An isoleucine sits at the heart of this site on an acetyltransferase from Actinomycetes, in a loop just beyond an arginine-rich helix. A 71-residue helical minibinder is modelled against it. All structures and outcomes here come from structure prediction, so effects on binding are plausible guesses rather than measurements.

Target sequence: MLGLRTLESDDWPLWRELRLAALTDAPYAFGSTLAEWQGSGDREERWRTRLSIPGARDLVALLDGLPVGMVSGVPGGEAENVELISLWVNPTARGQGVGDYLIQAVERWGAERGARTLRLSVMPDNRKAVALYERHGFTDTGESGNLLPAGVRRERVLAKSLATV

Starting binder: MTKTEREFKETVRQWKILLKKFKKNPGSIELERELAKLMFKAKALAKKDPSLLGEAKKVFHAFFKVVFRSN

Predicted starting complex, target first:
């Protein structure tokens, strides 16, 4: 049974657990590295700040009561946009619709806020993630995304229109 | 221009100066903490004057993408 939990700053230990697991599991999928969030970078104040950035929604998926994935919806660079970031599903919970569930939750959040467009960045050779986003109606904007830390490949910016009434 | 608008403009000006310094030293805990303080000040000012929210969202977005480099 899938459940959804919205996190606040006091929930930082749960977010920390999932984020560190994500950076360990998929180091090339994210703009920051595991090392940046370990040692001196692993501070309660910093985790709380990550969960307190205004206009964001930080979500955890629960499978049979166990935290198995995370995603955030955040302000976009333009007023009518929001972005989906930090999507990760624990390998033990893959193939059970958790990624679809989290994407849909961010879509609902964006629509409720009156956003017109939901944007994200993804490596084009991450075929599973691209296929997942395409199932949800995301298409390539033609914009170049960020270079990942290695500087070898660029992410692509995908977007979809959010429904209005 | 209102006092809130003036304070907000000064807060964003300071933010941009510190962001340039942070880009030259992205491991700096002190600069990251100072950028967070200015971001929360911008939030508080935008709560007083919602017309400032559009510009404040650019600060929030940059905190995710440039300061924390979240994807």

That isoleucine is the target's I53. The binder's second and third helices lie over it and its neighbours, while the binder's tail reaches target S32 and S86. Each candidate makes one edit to the baseline, the best binder so far, which is initially the starting design.

## Candidate 1: R69K

In the binder's tail, R69 forms a salt bridge with target E36 and a backbone hydrogen bond with target S32. With lysine there, the candidate ranks far worse. K69 makes neither interaction, and binder M39 and K43 lose their packing too. Positive charge alone apparently cannot hold the tail in place.

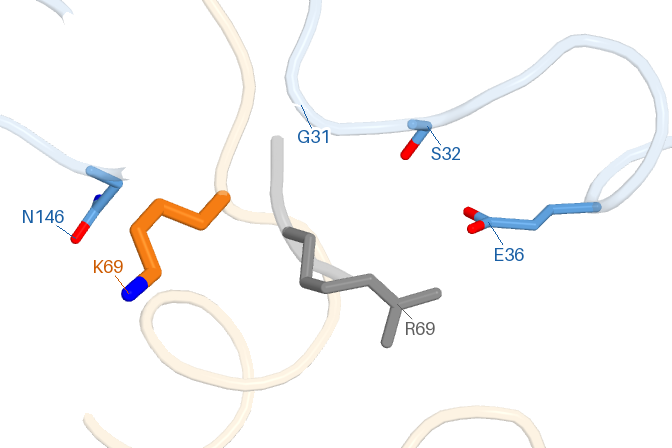
R69K is shown with the old side chain gray, the new one orange, and target G31, S32, E36 and N146 blue. These views use one predicted model apiece and draw its polar contacts as dashes; the discussion ignores those that don't recur across predictions.

## Candidate 2: S70K

The next binder residue, S70, only grazes target R19, R50 and I85. Replacing it with lysine is predicted to be strongly deleterious. K70 merely brushes target G31, and the losses include binder N71's backbone bond to target S86. A long, charged side chain may fit poorly so near two target arginines.

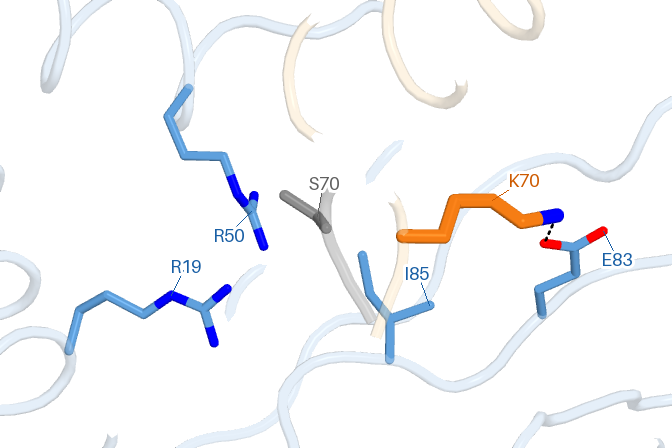
S70K is shown with target R19, R50, E83 and I85.

## Candidate 3: H61M

Methionine replaces H61, which extends from the binder's third helix to target P75, G76, G77 and E83. The result is a much poorer predicted binder. M61 contacts target I53 instead, and binder M39 loses its packing. Histidine's flat, polar ring probably suits the exposed backbone of the glycine loop better than a flexible, greasy chain does.

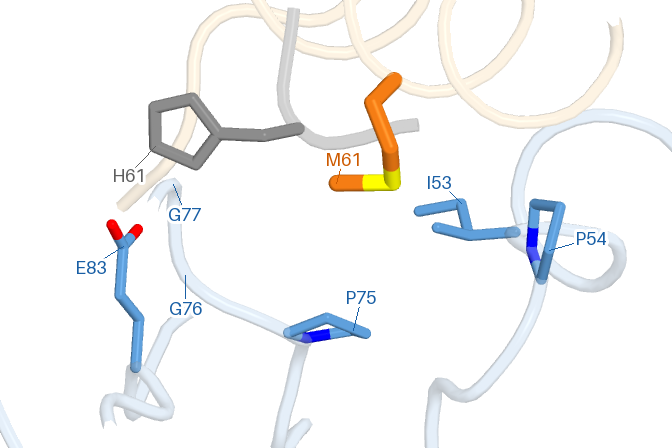
H61M appears with target I53, P75, G76, G77 and E83.

## Candidate 4: M39Y

On the binder's second helix, M39 rests against target I53 and P54. Tyrosine in its place underperforms badly in silico. No reliable binding arrangement emerges, so there are no new contacts to interpret, though a rigid ring may be too bulky here.

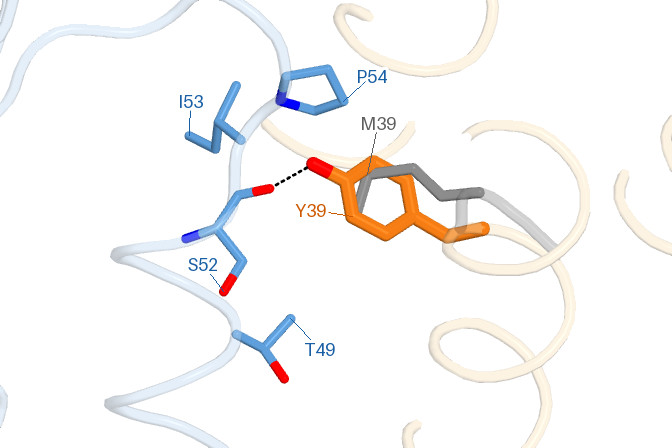
M39Y is drawn with target T49, S52, I53 and P54.

## Candidate 5: K65F

Binder K65, on the third helix, pairs with target E83 in a salt bridge. Changing it to phenylalanine is predicted to be beneficial, and K65F enters the baseline. F65 lies against target V74, E83 and I85, while contact with target P75 passes from binder F60 and H61 to F64. Covering two hydrophobic side chains seems worth more than the charge pair.

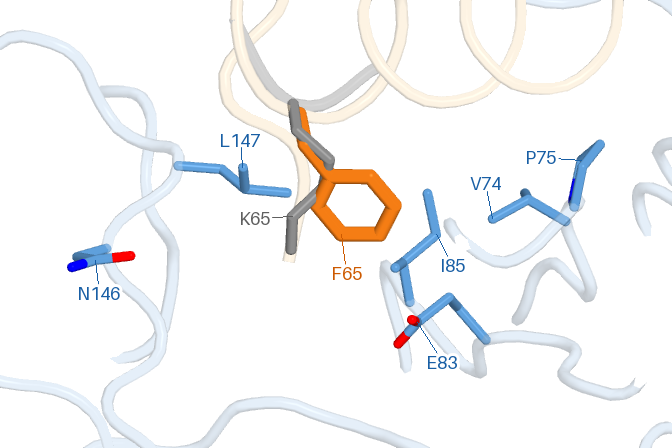
K65F is shown with target V74, P75, E83 and I85.

## Candidate 6: F63Y

This edit adds a hydroxyl to binder F63, a third-helix residue touching target T49 and I53. The candidate ranks about level with the baseline and is not kept. Y63 retains both contacts, suggesting that the ring does the work.

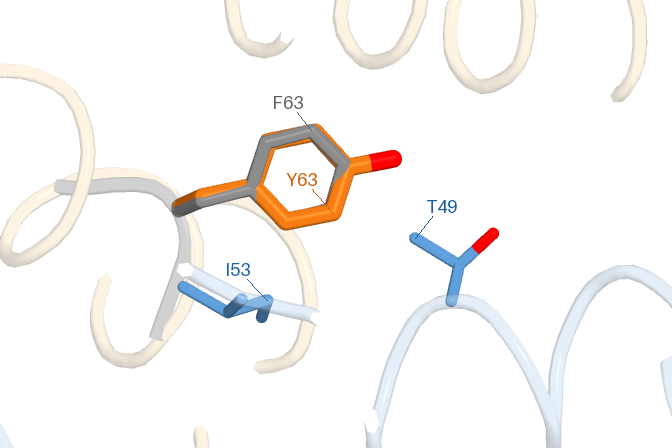
F63Y appears beside target T49 and I53.

## Candidate 7: F63Q

Glutamine now replaces the same binder ring over target T49 and I53. This candidate ranks far worse. Q63 scarcely reaches target I53, and the binder docks differently. A polar amide likely cannot supply the broad packing surface that phenylalanine and tyrosine share.

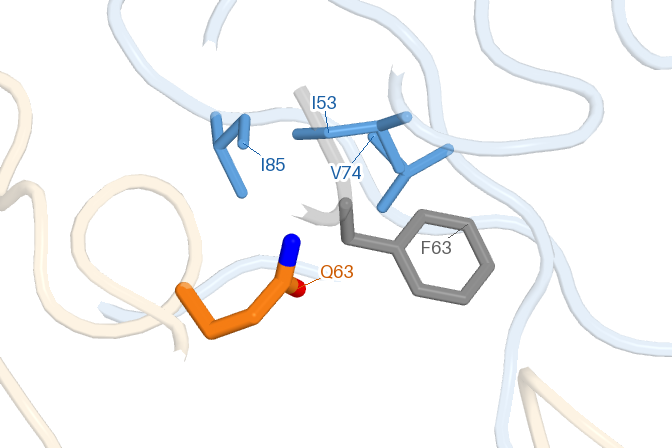
F63Q is shown with target I53, V74 and I85, with the old binder laid onto the new pose.

## Candidate 8: F64R

Binder F64 nestles among target R50, I53, A56, V74, P75 and I85. Swapping it for arginine is predicted to be neutral, so the baseline stands. R64 still leans on target I53 and V74, and it hydrogen bonds to the backbone of target I53 and P54. Its hydrocarbon stem plausibly replaces some of the ring's packing, with its polar tip making up the rest.

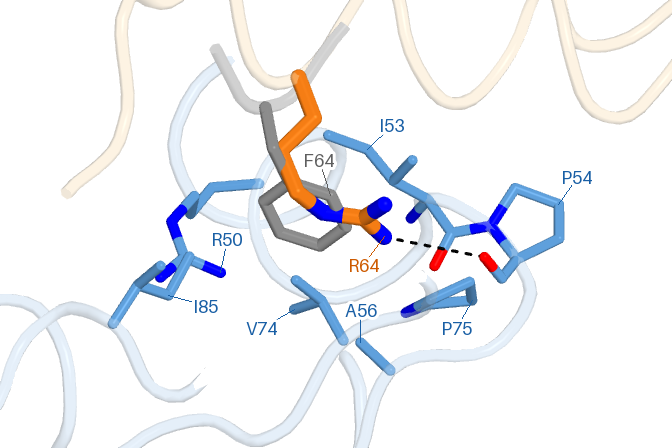
F64R is drawn among target R50, I53, P54, V74 and I85.

## Candidate 9: M39V

Valine takes the place of binder M39 against target I53 and P54. The edit is predicted to be severely deleterious. The binder cannot be placed with confidence. Valine may be too short to reach, and its branching near the backbone generally suits helices poorly.

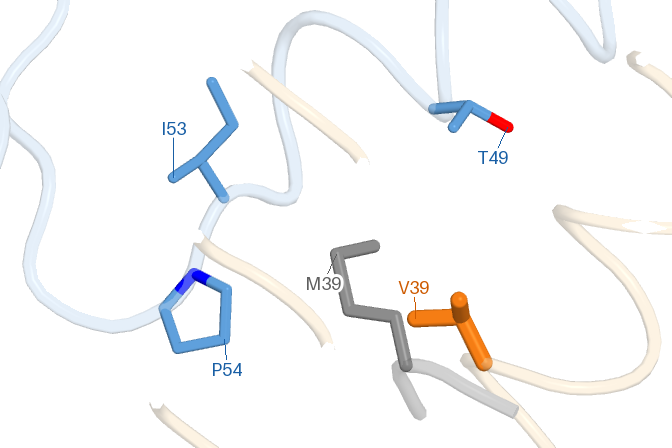
M39V appears with target T49, I53 and P54.

## Candidate 10: F65R

Binder F65, which covers target V74, E83 and I85, becomes arginine. In silico, the candidate underperforms the baseline by a wide margin. R65 forms a salt bridge with target E83, but the binder shifts and its M39 leaves target I53 and P54. As with lysine, the charge pair seems a poor substitute for hydrophobic cover.

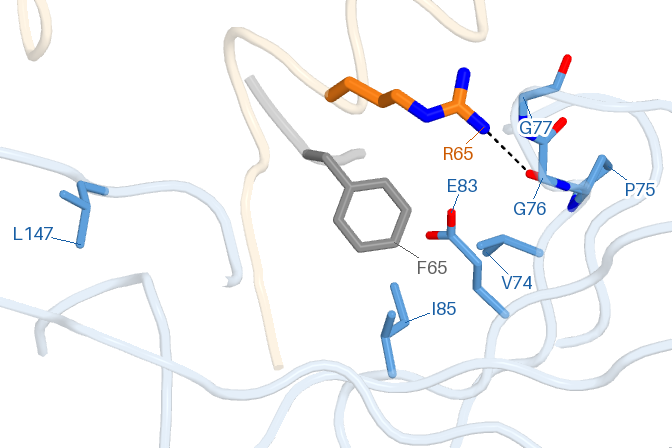
F65R is shown with target V74, P75, E83 and I85.

## Candidate 11: R69H

Histidine replaces binder R69, the partner of target S32 and E36. The ranking hardly moves, and arginine stays. H69 gives up the salt bridge but touches target G31 and keeps the backbone bond to S32, while binder F68 gains its own bond to that serine. Set beside R69K, this suggests that holding target S32 matters more than carrying a charge.

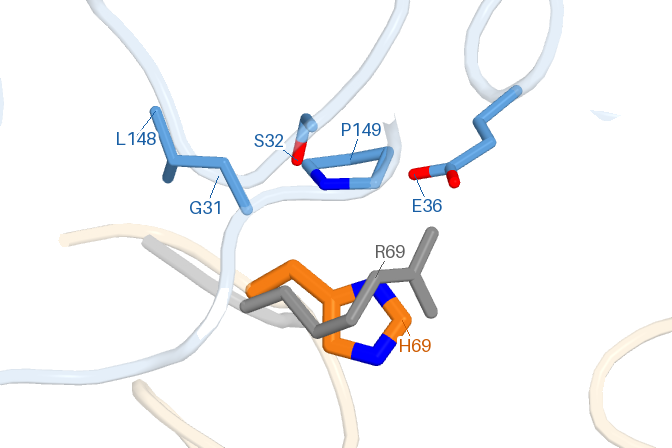
R69H is drawn with target G31, S32, E36 and P149.

## Candidate 12: F68T

At the end of the binder's third helix, F68 contacts target W37, R46, T49, R50 and I53. Threonine here makes a far poorer predicted binder. T68 forms a backbone hydrogen bond with target S32 but loses all of that packing. It is presumably too small for a pocket lined by tryptophan, isoleucine and arginine stems.

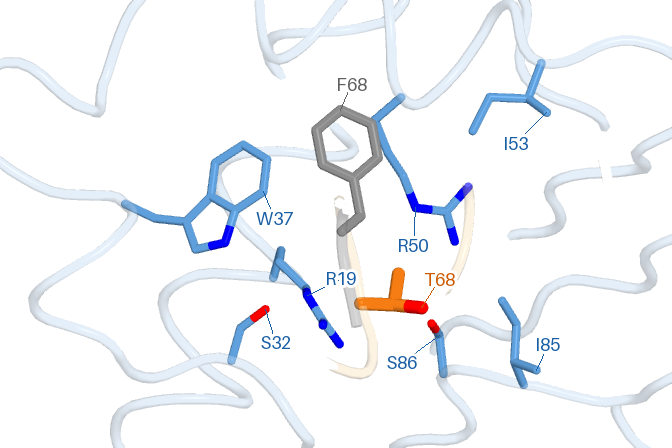
F68T appears with target S32, W37, R50 and I53.

## Candidate 13: V66A

Binder V66, on the third helix, has no consistent contact with the target. Trimmed to alanine, it gives a candidate that ranks much worse. A66 makes no lasting contact either, although binder I29 loses target R43 and binder F64 loses target A56. Direct contacts do not explain the result; valine may support the binder's own fold.

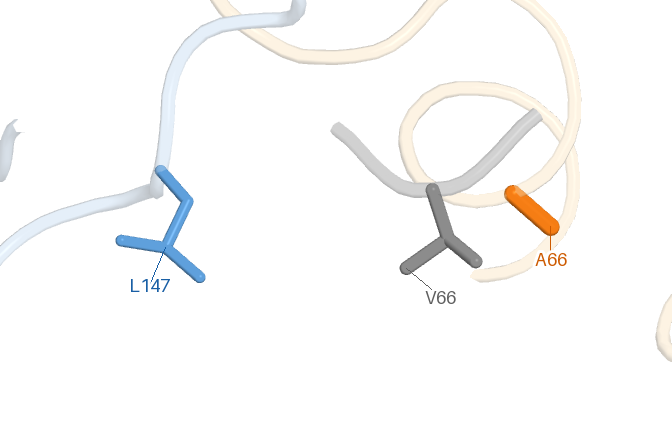
V66A is shown with target L147.

## Candidate 14: E32K

From the binder's second helix, E32 forms salt bridges with target R43 and R46. Reversing its charge with lysine is predicted to be highly deleterious. The modelled complex becomes unreliable, most likely because attraction to the two arginines turns into repulsion.

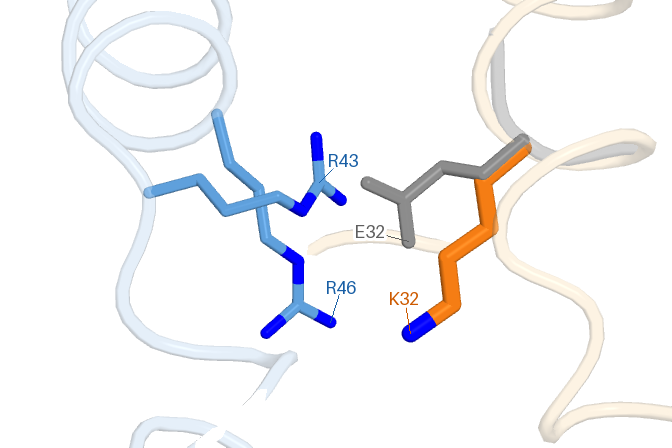
E32K is shown with target R43 and R46, with the variant laid onto the earlier design's pose.

## Candidate 15: K43D

Aspartate replaces binder K43, a second-helix residue resting on target P54. This candidate outperforms the baseline in silico, so K43D is carried forward alongside K65F. D43 still touches target P54, while binder K57 and F60 gain packing against target P75, and binder H61 against target E83. With no new salt bridge, the cause is unclear, but reducing the lysine-rich binder's positive charge may help its helices settle.

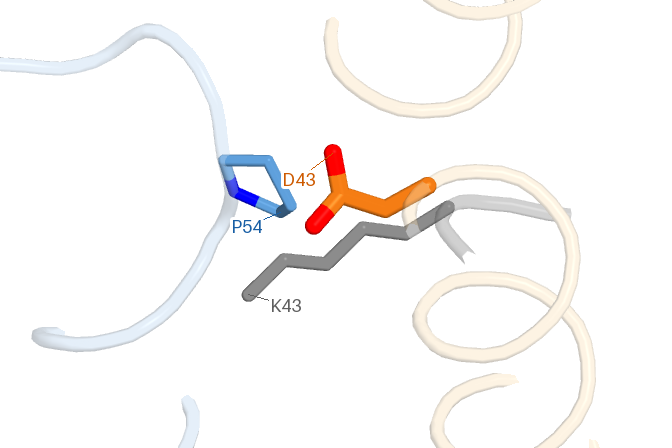
K43D appears beside target P54.

## Candidate 16: M39R

Binder M39, still lying over target I53 and P54, becomes arginine. The candidate ranks far worse and yields no trustworthy pose. Arginine is long and flexible, but its charge probably suits this nonpolar patch poorly. Together with tyrosine and valine, it suggests a need for methionine's combination of reach, slimness and hydrophobicity.

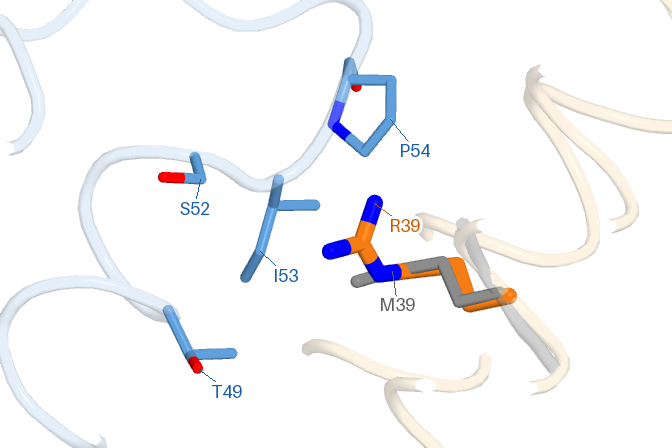
M39R is drawn with target T49, S52, I53 and P54, with the variant laid onto the earlier design's pose.

## Candidate 17: F64G

Glycine removes the side chain of binder F64 from the hollow around target I53, A56, V74 and I85. The outcome is a much poorer predicted binder. G64 keeps no regular contact, and the binder adopts another pose. Since arginine is tolerated, the likely problem is the empty space, perhaps compounded by glycine loosening the helix.

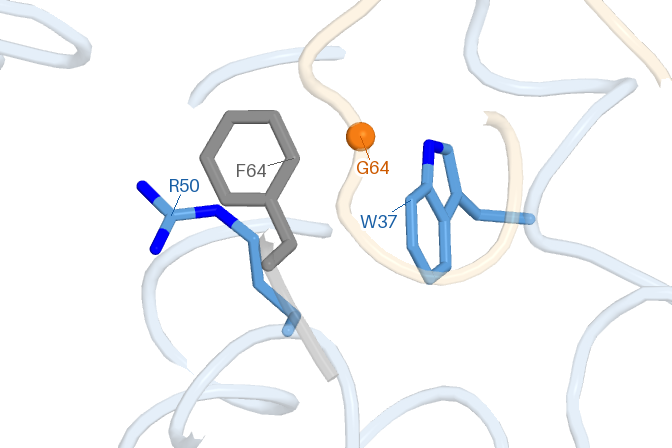
F64G is shown with target W37 and R50, with the old binder laid onto the new pose.

## Candidate 18: F60Y

On the binder's third helix, F60 spans target P54 and P75. An edit to tyrosine is predicted to be neutral and is not retained. Y60 touches both prolines, which commonly pair well with aromatic rings, and the hydroxyl appears to add little.

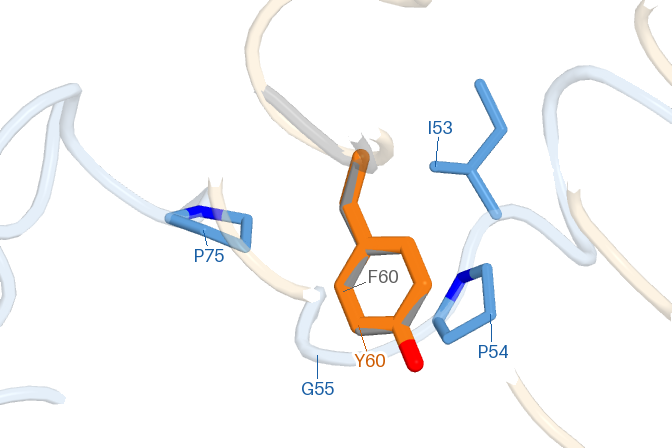
F60Y appears with target I53, P54, G55 and P75.

The best design combines K65F and K43D. It ranks far better than the start, and its interface is predicted with confidence.

Final binder: MTKTEREFKETVRQWKILLKKFKKNPGSIELERELAKLMFKADALAKKDPSLLGEAKKVFHAFFFVVFRSN

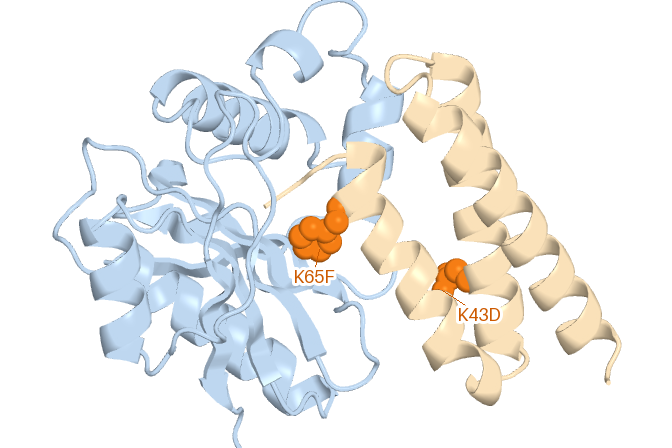
The whole final complex shows the target in pale blue, the binder in pale orange, and the K43D and K65F side chains as orange spheres.

Against this target, the predictions favor a largely aromatic helix face covering I53, P54, V74, P75 and I85. On the binder, that means phenylalanine or tyrosine at 60 and 63, phenylalanine at 65 and 68, and a large side chain at 64, where arginine also serves. Around this core, they favor binder M39 over target I53 and P54, binder H61 against the target's glycine loop, and binder E32 facing target R43 and R46. Aspartate is preferred to lysine at binder position 43, and either arginine or histidine at 69 keeps the tail bonded to target S32.

The predictions argue against small residues at binder positions 64 and 68, glutamine at 63, methionine at 61, positive charge at 32 or 65, and lysine at 69 or 70. They also disfavor every tested replacement for binder M39, as well as trimming binder V66, even though it has no steady hold on the target.